# Fitting a minibinder to the strands of a thioesterase domain

Much of this site on a thioesterase domain-containing protein consists of β-strands, where greasy valines and a phenylalanine lie among serines and charged side chains. A binder has to cover the nonpolar surface without stranding polar groups that would otherwise bond to water.

Target sequence: MSQPEHLRSDYRHFQPITTRWHDNDIYGHVNNVVYYGYFDSAVNAYLIERGGLDIHEGGVVGFVVSSSCDYFASIAFPDRIEVGLRVGKLGNSSVQYELAIFKQGEDEACAAGRFVHVFVDRESNRPVPIPEALRAALAELVVAG

Starting design, a 63-residue helical minibinder: SMSFDEELVRLFMLFMDAVEAGDKEAALEYLRQMKELTEEDERKDYGYVMEDYYLHLFYYFFN

In silico complex, binder last:
């Protein structure tokens, strides 16, 4: 019974993530809250490095309005992992990211998640169009449905 | 009909209107509506289910 829905080949960009001793809970597995951090780190690293997001002086920020994660297999320190990233919906002011976690050398995801950003003006917190550089970087990750 | 982006933006603007008015009840309702709009069927395949963290915006603005 194959679980092919979230294969490494389905994703466009990969962010290496270092697991830490403190990521494990008392039962020896990565705690669910830590998964959110892996996804958040992968998305923001992409926006900064490829999209030119200026976290210090930029006038636009992304608010996470929704996030979820399905777990298929456990992860534990010191596993070597990557977060795969793709864009499912790219709107005028919003982005739905699709994410998955892969252990090194494995093609099937250990987890799959979704993040939804609404981009807003930093001062007013009101939605704004996604800036051109960020949009271009995000467009590179859009998957055909 | 509205696109996903247009509807999400509309709800976010209503959420911020509620925040500025100090209307916690309305703010929570708009967050719930945004969750419903963005929610899709979760698939479970031998894993764990993580709850949606959408209430973080409520605590961010009303703490």
């Amino acid at each position: 019974m194959s679980q092919p829905e979230h294969l490494r080949s389905d994703y466009r960009h990969f962010q290496p993530i270092t697991t830490r001793w403190h990521d494990n809970d008392i039962y020896g597995h990565v705690n669910n809250v830590v998964y959110y951090g892996y996804f958040d780190s992968a998305v923001n690293a992409y926006l900064i490095e490829r999209g030119g997001l200026d976290i210090h002086e930029g006038g636009v920020v992304g608010f996470v309005v929704s996030s979820s994660c399905d777990y298929f297999a456990s992860i534990a320190f010191p596993d070597r992992i990557e977060v795969g990233l793709r864009v499912g919906k790219l709107g005028n002011s919003s982005v739905q990211y699709e994410l998955a976690i892969f252990k090194q050398g494995e093609d099937e995801a250990c987890a799959a998640g979704r993040f939804v950003h609404v981009f807003v003006d930093r001062e007013s917190n009101r939605p704004v169009p996604i800036p051109e550089a960020l949009r271009a970087a995000l467009a590179e990750l859009v998957v055909a449905g | 009909s509205m696109s996903f982006d247009e509807e999400l933006v509309r709800l976010f603007m209503l959420f911020m209107d509620a925040v500025e008015a100090g209307d916690k009840e309305a703010a929570l309702e708009y967050l719930r509506q945004m969750k419903e709009l963005t929610e899709e069927d979760e698939r479970k395949d031998y894993g764990y289910v993580m709850e949606d963290y959408y209430l973080h915006l409520f605590y961010y603005f009303f703490n």

All structures and binding outcomes here were predicted by computer, and none was measured. Each round made replacements in the parent, the best binder up to that point.

## Round 1: M34Y/D45Y

In the binder's second helix, Met34 rested against the target's Val65, and Asp45 against its Phe72. The predicted outcome of M34Y/D45Y for engagement of the target was a large loss. The variant could not be placed reliably, so no contacts explained the result, and the starting design remained the parent.

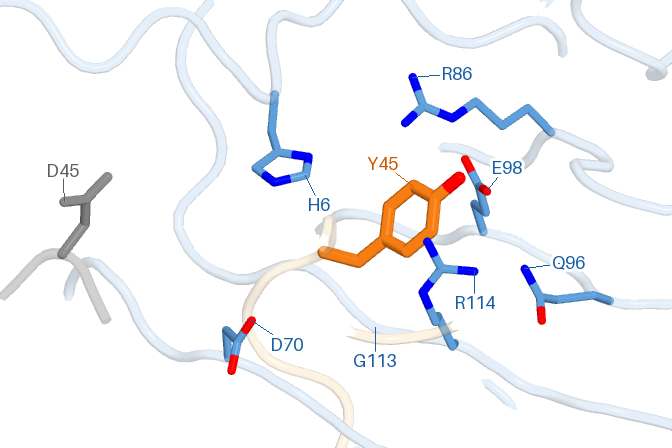
D45Y, laid onto the parent's pose near the target's Gln96, Glu98 and Arg114, with the old side chain gray, the new one orange and target residues blue. Dashes in these pictures mark polar contacts in a single prediction; some don't hold up in repeat predictions, and the text doesn't count them.

## Round 2: F4V/T38A

Phe4, in the first helix, leaned on the target's Lys89, while Thr38, in the second, hydrogen-bonded to its Ser66 and touched Val116. With F4V/T38A, predicted binding came out weaker than for the parent. No dependable pose emerged. Both side chains had shrunk, perhaps leaving gaps, but their effects could not be separated.

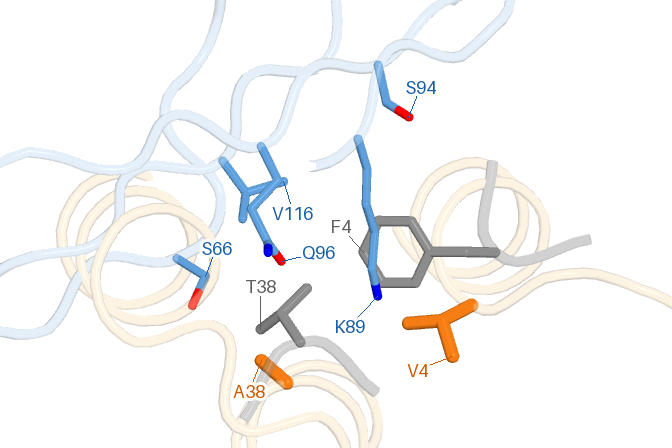
F4V/T38A, laid onto the parent's pose near the target's Ser66, Lys89 and Val116.

## Round 3: M13E/Y53N

Met13, in the first helix, touched the target's Pro127 and hydrogen-bonded through its backbone to Arg126. The loop residue Tyr53 lay against the target's Tyr36. Following M13E/Y53N, the target was predicted to be bound better than by the parent.

Glu13 kept the old contacts and added a salt bridge to Arg126, while Asn53 paired backbone to backbone with the target's Ser67. The pose shifted, bringing the binder's Asp41 to the target's Lys89 and Gln96. Either the charge pairing or the backbone bonding may have helped, and both replacements were carried forward.

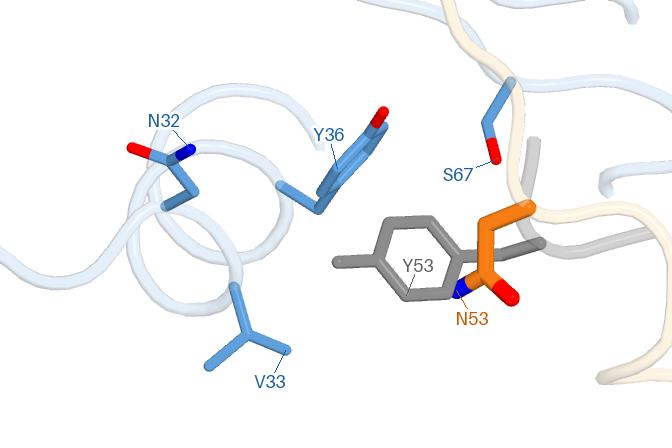
Y53N with the target's Asn32, Val33, Tyr36 and Ser67.

## Round 4: M34D/D52H

The binder's Met34 now only grazed the target's Val65, and Asp52, in the loop, met its Ser68. The computed call for M34D/D52H was that binding was sharply down. No trustworthy pose was found. Met34 might support the binder's own fold, but as in round 1, a second replacement clouded the interpretation.

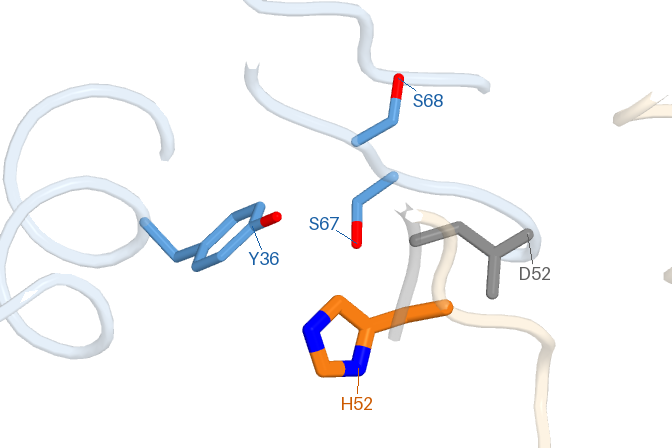
D52H with the target's Tyr36, Ser67 and Ser68.

## Round 5: F12L/M16S/D52N

In the first helix, Phe12 covered the target's Phe63, Val65, Val118, Val120 and Pro127, and Met16 lay along its Asn125 and Arg126. The binder's Asp52 adjoined the target's Ser68. The modelled grip of the F12L/M16S/D52N variant neither tightened nor loosened.

Leu12 reached all of that nonpolar patch except Val120. Ser16 hydrogen-bonded to the backbone of Asn125, and Asn52 to the target's Ser66. These bonds may have offset the lost packing. The parent was kept.

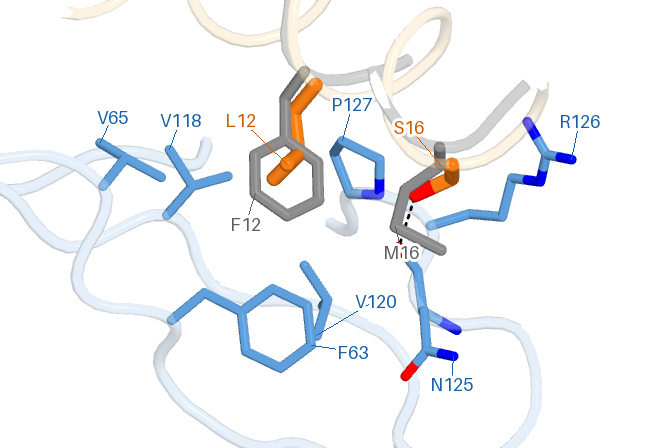
F12L/M16S with the target's Phe63, Val65, Val118, Val120, Asn125, Arg126 and Pro127.

## Round 6: D41N

Asp41, in the second helix, formed salt bridges with the target's Lys89 and Arg114 and a hydrogen bond with its Gln96. The predicted outcome of D41N for engagement was essentially no change, and the parent stayed. Neutral Asn41 only brushed Lys89 and Gln96. The salt bridges may have been worth little because water competes well for surface charges.

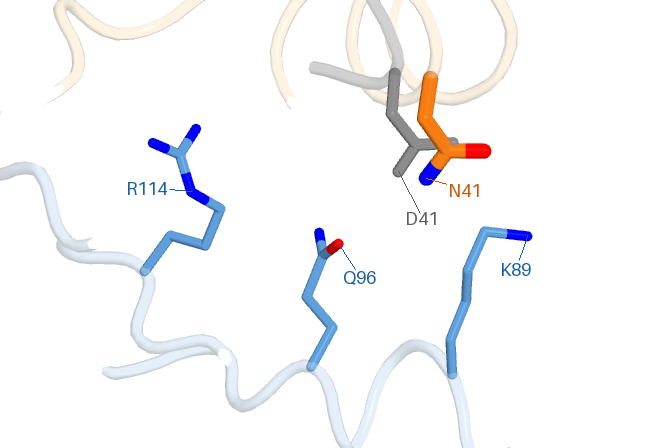
D41N with the target's Lys89, Gln96 and Arg114.

## Round 7: D41N/F61K

Besides Asp41 and its salt bridges, this round replaced Phe61, which sat in the third helix against the target's Phe63 and Asn125. With D41N/F61K, computed binding came out weaker than for the parent.

The pose moved, Asn41 had no lasting partner, and Lys61 retained only Phe63. Since D41N alone had been neutral, suspicion fell on the lysine, probably a poor substitute for an aromatic ring beside Phe63.

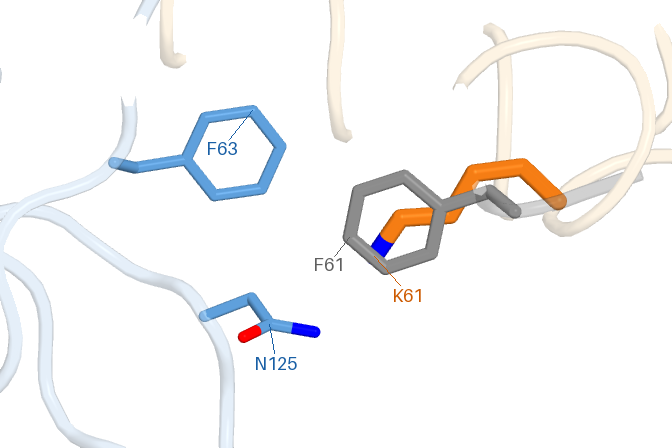
F61K with the target's Phe63 and Asn125.

## Round 8: M16E/M50N

The binder's Met16 touched the target's Asn125 and Arg126, while Met50, in the loop, spread across its Ser68, Cys69, Asp70 and Gly113. Following M16E/M50N, the target was expected to be bound worse than by the parent.

Glu16 still touched Arg126, but Asn50 lost hold of the target. Backbone bonds from the binder's Glu51 and Asn53 to the target's Cys69 and Ser67 also vanished. Met50 may have anchored the loop, although M16E could have contributed.

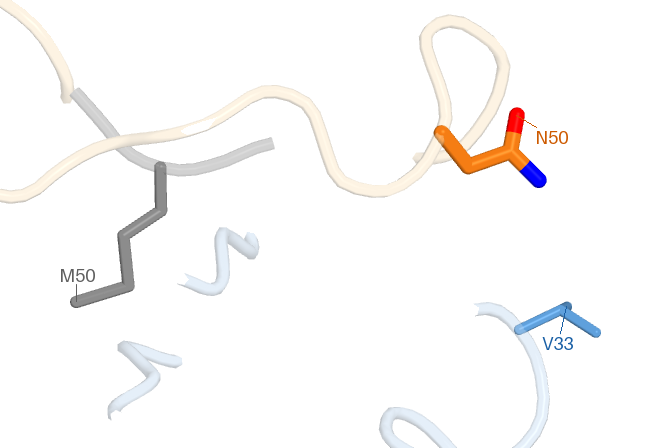
M50N near the target's Val33, with the parent laid onto the new pose.

## Round 9: D41Y/D52S/Y54F

The binder's Asp41 paired with the target's Lys89, Arg114 and Gln96. In the loop, Asp52 touched the target's Ser68, and Tyr54 had no regular partner. The computed call for D41Y/D52S/Y54F was that binding was up, and all three replacements entered the parent.

Tyr41 made no persistent contact, Ser52 skimmed the target's Ser66 to Ser68, and Phe54 grazed its Val65. Elsewhere, the binder's Tyr46 gained a hydrogen bond to Gln96, while Thr38 lost its bond to Ser66. These contacts did not clearly explain the gain.

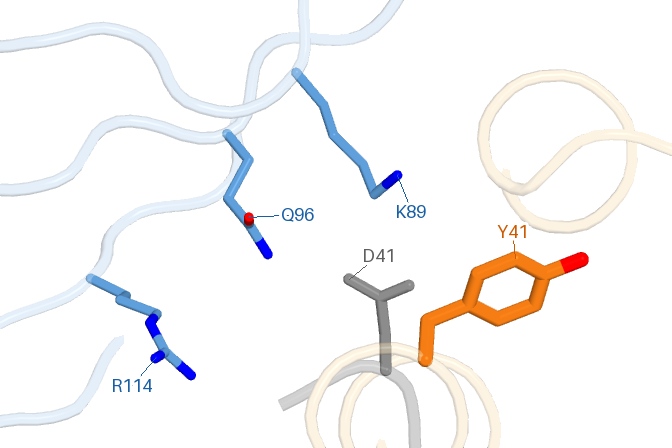
D41Y with the target's Lys89, Gln96 and Arg114.

## Round 10: E20D

Glu20, in the first helix, formed a salt bridge with the target's Arg126. The predicted grip of the E20D variant neither tightened nor loosened, so the parent stood. The shorter Asp20 made the same bridge, probably because a flexible arginine can accommodate either length.

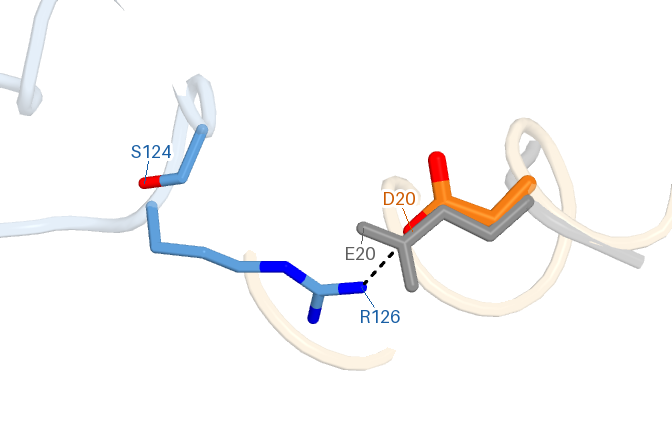
E20D with the target's Ser124 and Arg126.

## Round 11: D5P

Near the start of the first helix, Asp5 nestled against the target's Gly91 and Asn92. It hydrogen-bonded to the backbone of Asn92, Ser93 and Ser94, and to the Ser94 side chain. The modelled outcome of D5P for engagement was a loss.

Pro5 touched only the target's Lys89, and the binder's Glu13 lost its salt bridge. Proline has no carboxylate to accept those hydrogen bonds, which likely unmoored this end of the helix.

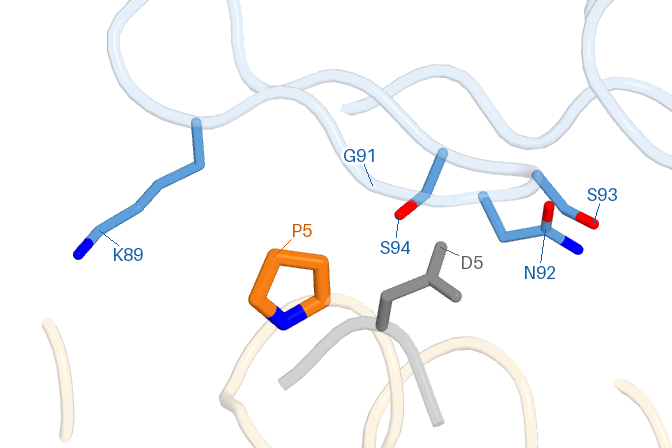
D5P with the target's Lys89 and Gly91 to Ser94.

## Round 12: T38S/F54Y

The binder's Thr38 lightly touched the target's Ser66 and Val116, and Phe54 just reached its Val65. With T38S/F54Y, predicted binding came out weaker than for the parent. Ser38 kept the faint contacts, while Tyr54 drifted from Val65. Both replacements made the surface more polar, and either could have been responsible.

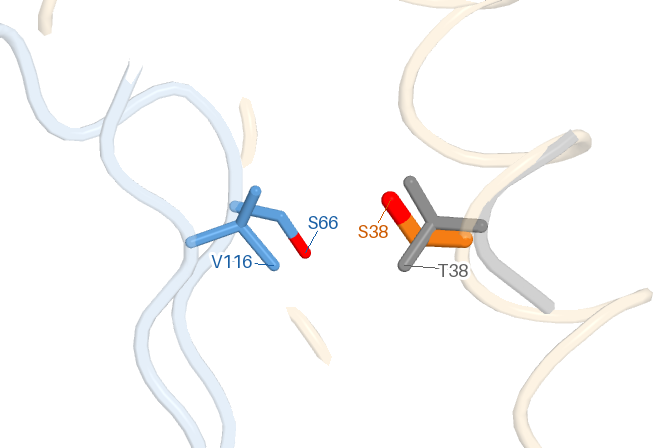
T38S with the target's Ser66 and Val116.

## Round 13: T38S

Here Thr38, at the edge of the target's Ser66 and Val116, was replaced alone. Following T38S, the target was predicted to be bound worse than by the parent.

Ser38 no longer reached Val116, and the binder's Phe12 lost the target's Val118. Serine keeps threonine's hydroxyl but lacks its methyl, suggesting that nonpolar bulk mattered. This replacement could account for round 12 without any help from F54Y.

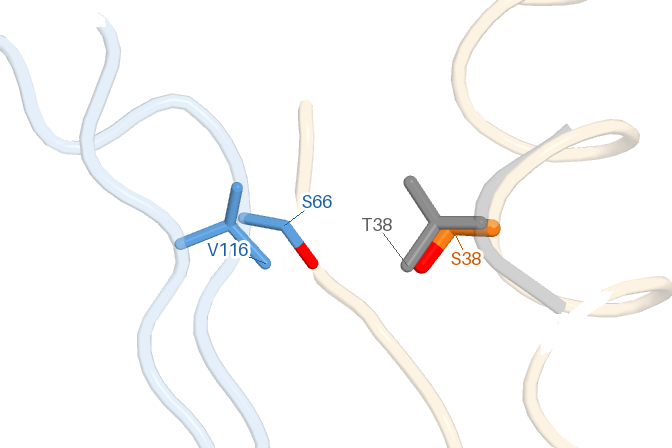
T38S alone, with the target's Ser66 and Val116.

## Round 14: S52A

Ser52, in the loop, made glancing contact with the target's Ser66, Ser67 and Ser68. The computed call for S52A was that binding was flat, and the parent was retained. Ala52 skimmed the same serines, so the hydroxyl apparently contributed little.

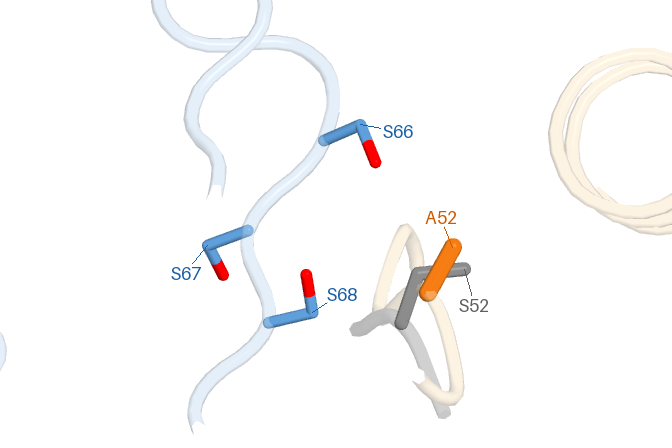
S52A with the target's Ser66, Ser67 and Ser68.

## Round 15: E20Y/N53H

The binder's Glu20 bridged to the target's Arg126, and Asn53 bonded to the backbone of its Ser67. The modelled grip of the E20Y/N53H variant neither tightened nor loosened, leaving the parent in place.

Tyr20 lay against Arg126 and hydrogen-bonded to the target's Asn125 and Ser124 backbone, perhaps compensating for the salt bridge. His53 touched the target's Tyr36 and preserved the Ser67 bond, which uses only backbone atoms.

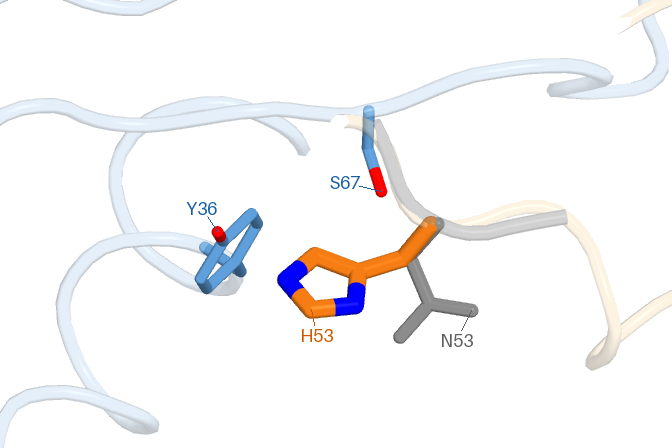
N53H with the target's Tyr36 and Ser67.

## Round 16: E13L/D17N/F61M

Glu13 and Asp17, in the first helix, both formed salt bridges with the target's Arg126, while the binder's Phe61 met its Phe63 and Asn125. The predicted outcome of E13L/D17N/F61M for engagement was a large loss.

Leu13 kept only the target's Pro127, Asn17 disengaged, and Met61 kept only Phe63. The binder's Met16 also left Arg126. Removing both acids plausibly released the arginine, though losing the ring at 61 may have added to the damage.

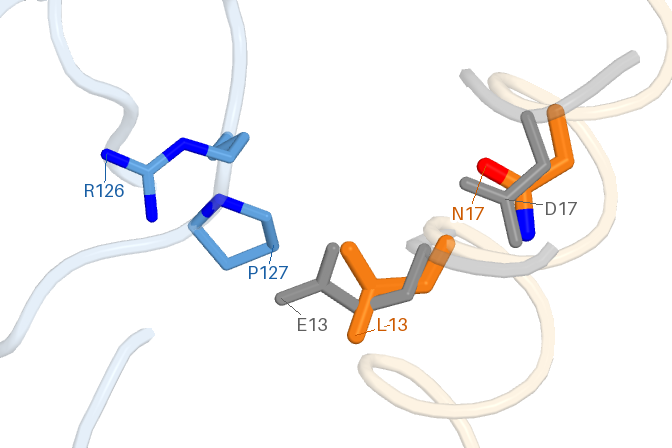
E13L/D17N with the target's Arg126 and Pro127.

## Round 17: F12D

The binder's Phe12 sat amid the target's Phe63, Val65, Val118, Val120 and Pro127. With F12D, computed binding came out far weaker than for the parent, and no credible pose remained. Leucine had been tolerated here in round 5, so the likely problem was burying a charge among nonpolar side chains.

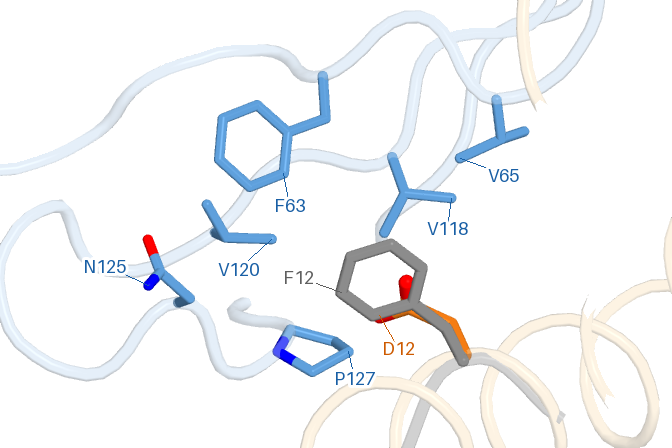
F12D, laid onto the parent's pose near the target's Phe63, Val65, Val118, Val120 and Pro127.

## Round 18: T38I

The binder's Thr38 still made only slight contact with the target's Ser66 and Val116. Following T38I, the target was expected to be bound better than by the parent, and the replacement was kept.

Ile38 settled against Val116, and the binder's Asn53 gained a hydrogen bond to the target's Tyr36. Isoleucine is branched like threonine, but larger and nonpolar. Together with the predicted losses for serine and for the alanine-containing variant, this suggested that the position rewards hydrocarbon that reaches Val116.

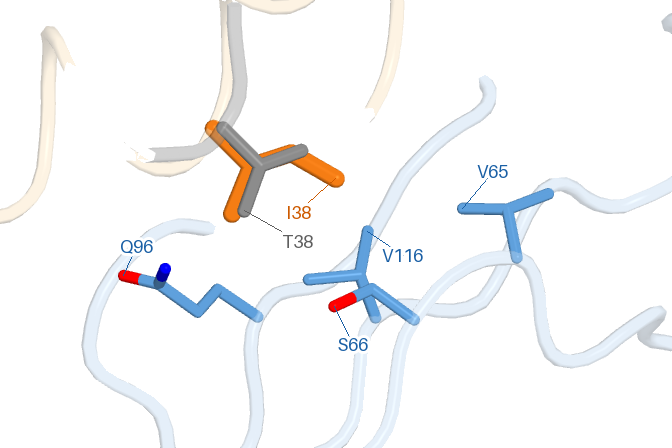
T38I with the target's Val65, Ser66, Gln96 and Val116.

## Round 19: H56N/F61Y

In the third helix, His56 lay against the target's Val64 and Val65 and hydrogen-bonded to the Val64 backbone. The binder's Phe61 touched the target's Phe63 and Asn125. The computed call for H56N/F61Y was that binding was sharply down.

Asn56 lost contact, probably being too short, and the binder's Asn53 let go of Tyr36. Tyr61 stayed on Phe63 and hydrogen-bonded to Asn125. The contacts pointed toward H56N, but neither replacement was tried alone.

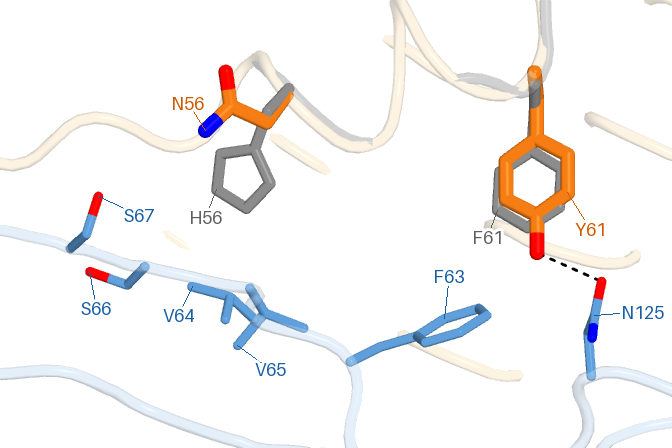
H56N/F61Y with the target's Phe63 to Ser67 and Asn125.

## What this target wants from a binder

The best design came from round 18 and carried M13E/T38I/D41Y/D52S/Y53N/Y54F. It was predicted to bind far better than the starting design, with a confidently modelled interface.

Final sequence: SMSFDEELVRLFELFMDAVEAGDKEAALEYLRQMKELIEEYERKDYGYVMESNFLHLFYYFFN

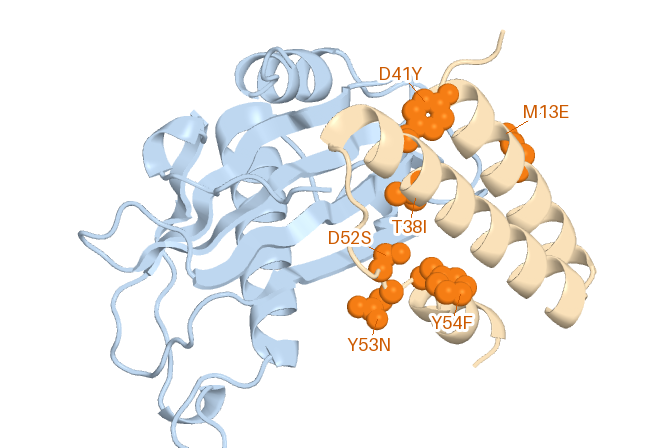
The final complex, with the target pale blue, the binder pale orange and side chains that differ from the start as orange spheres.

The predictions favored a nonpolar center: phenylalanine at binder position 12, or possibly leucine, over the target's Phe63 and neighboring valines, and isoleucine at 38 against its Val116. Around that center, they favored Asp5 bonding to the target's Asn92 to Ser94, and acids at binder positions 13 and 17 facing its Arg126.

They also supported keeping the binder's Met50 and His56 against the strands, its Phe61 beside the target's Phe63, and a backbone bond from position 53 to the target's Ser67, though that evidence came from combined replacements. Binder positions 20, 41 and 52 were more forgiving. The changes to avoid, by these predictions, were a charge at 12, proline at 5, a smaller side chain at 38 and, more tentatively, replacing Met34 or removing the acids at 13 and 17 together.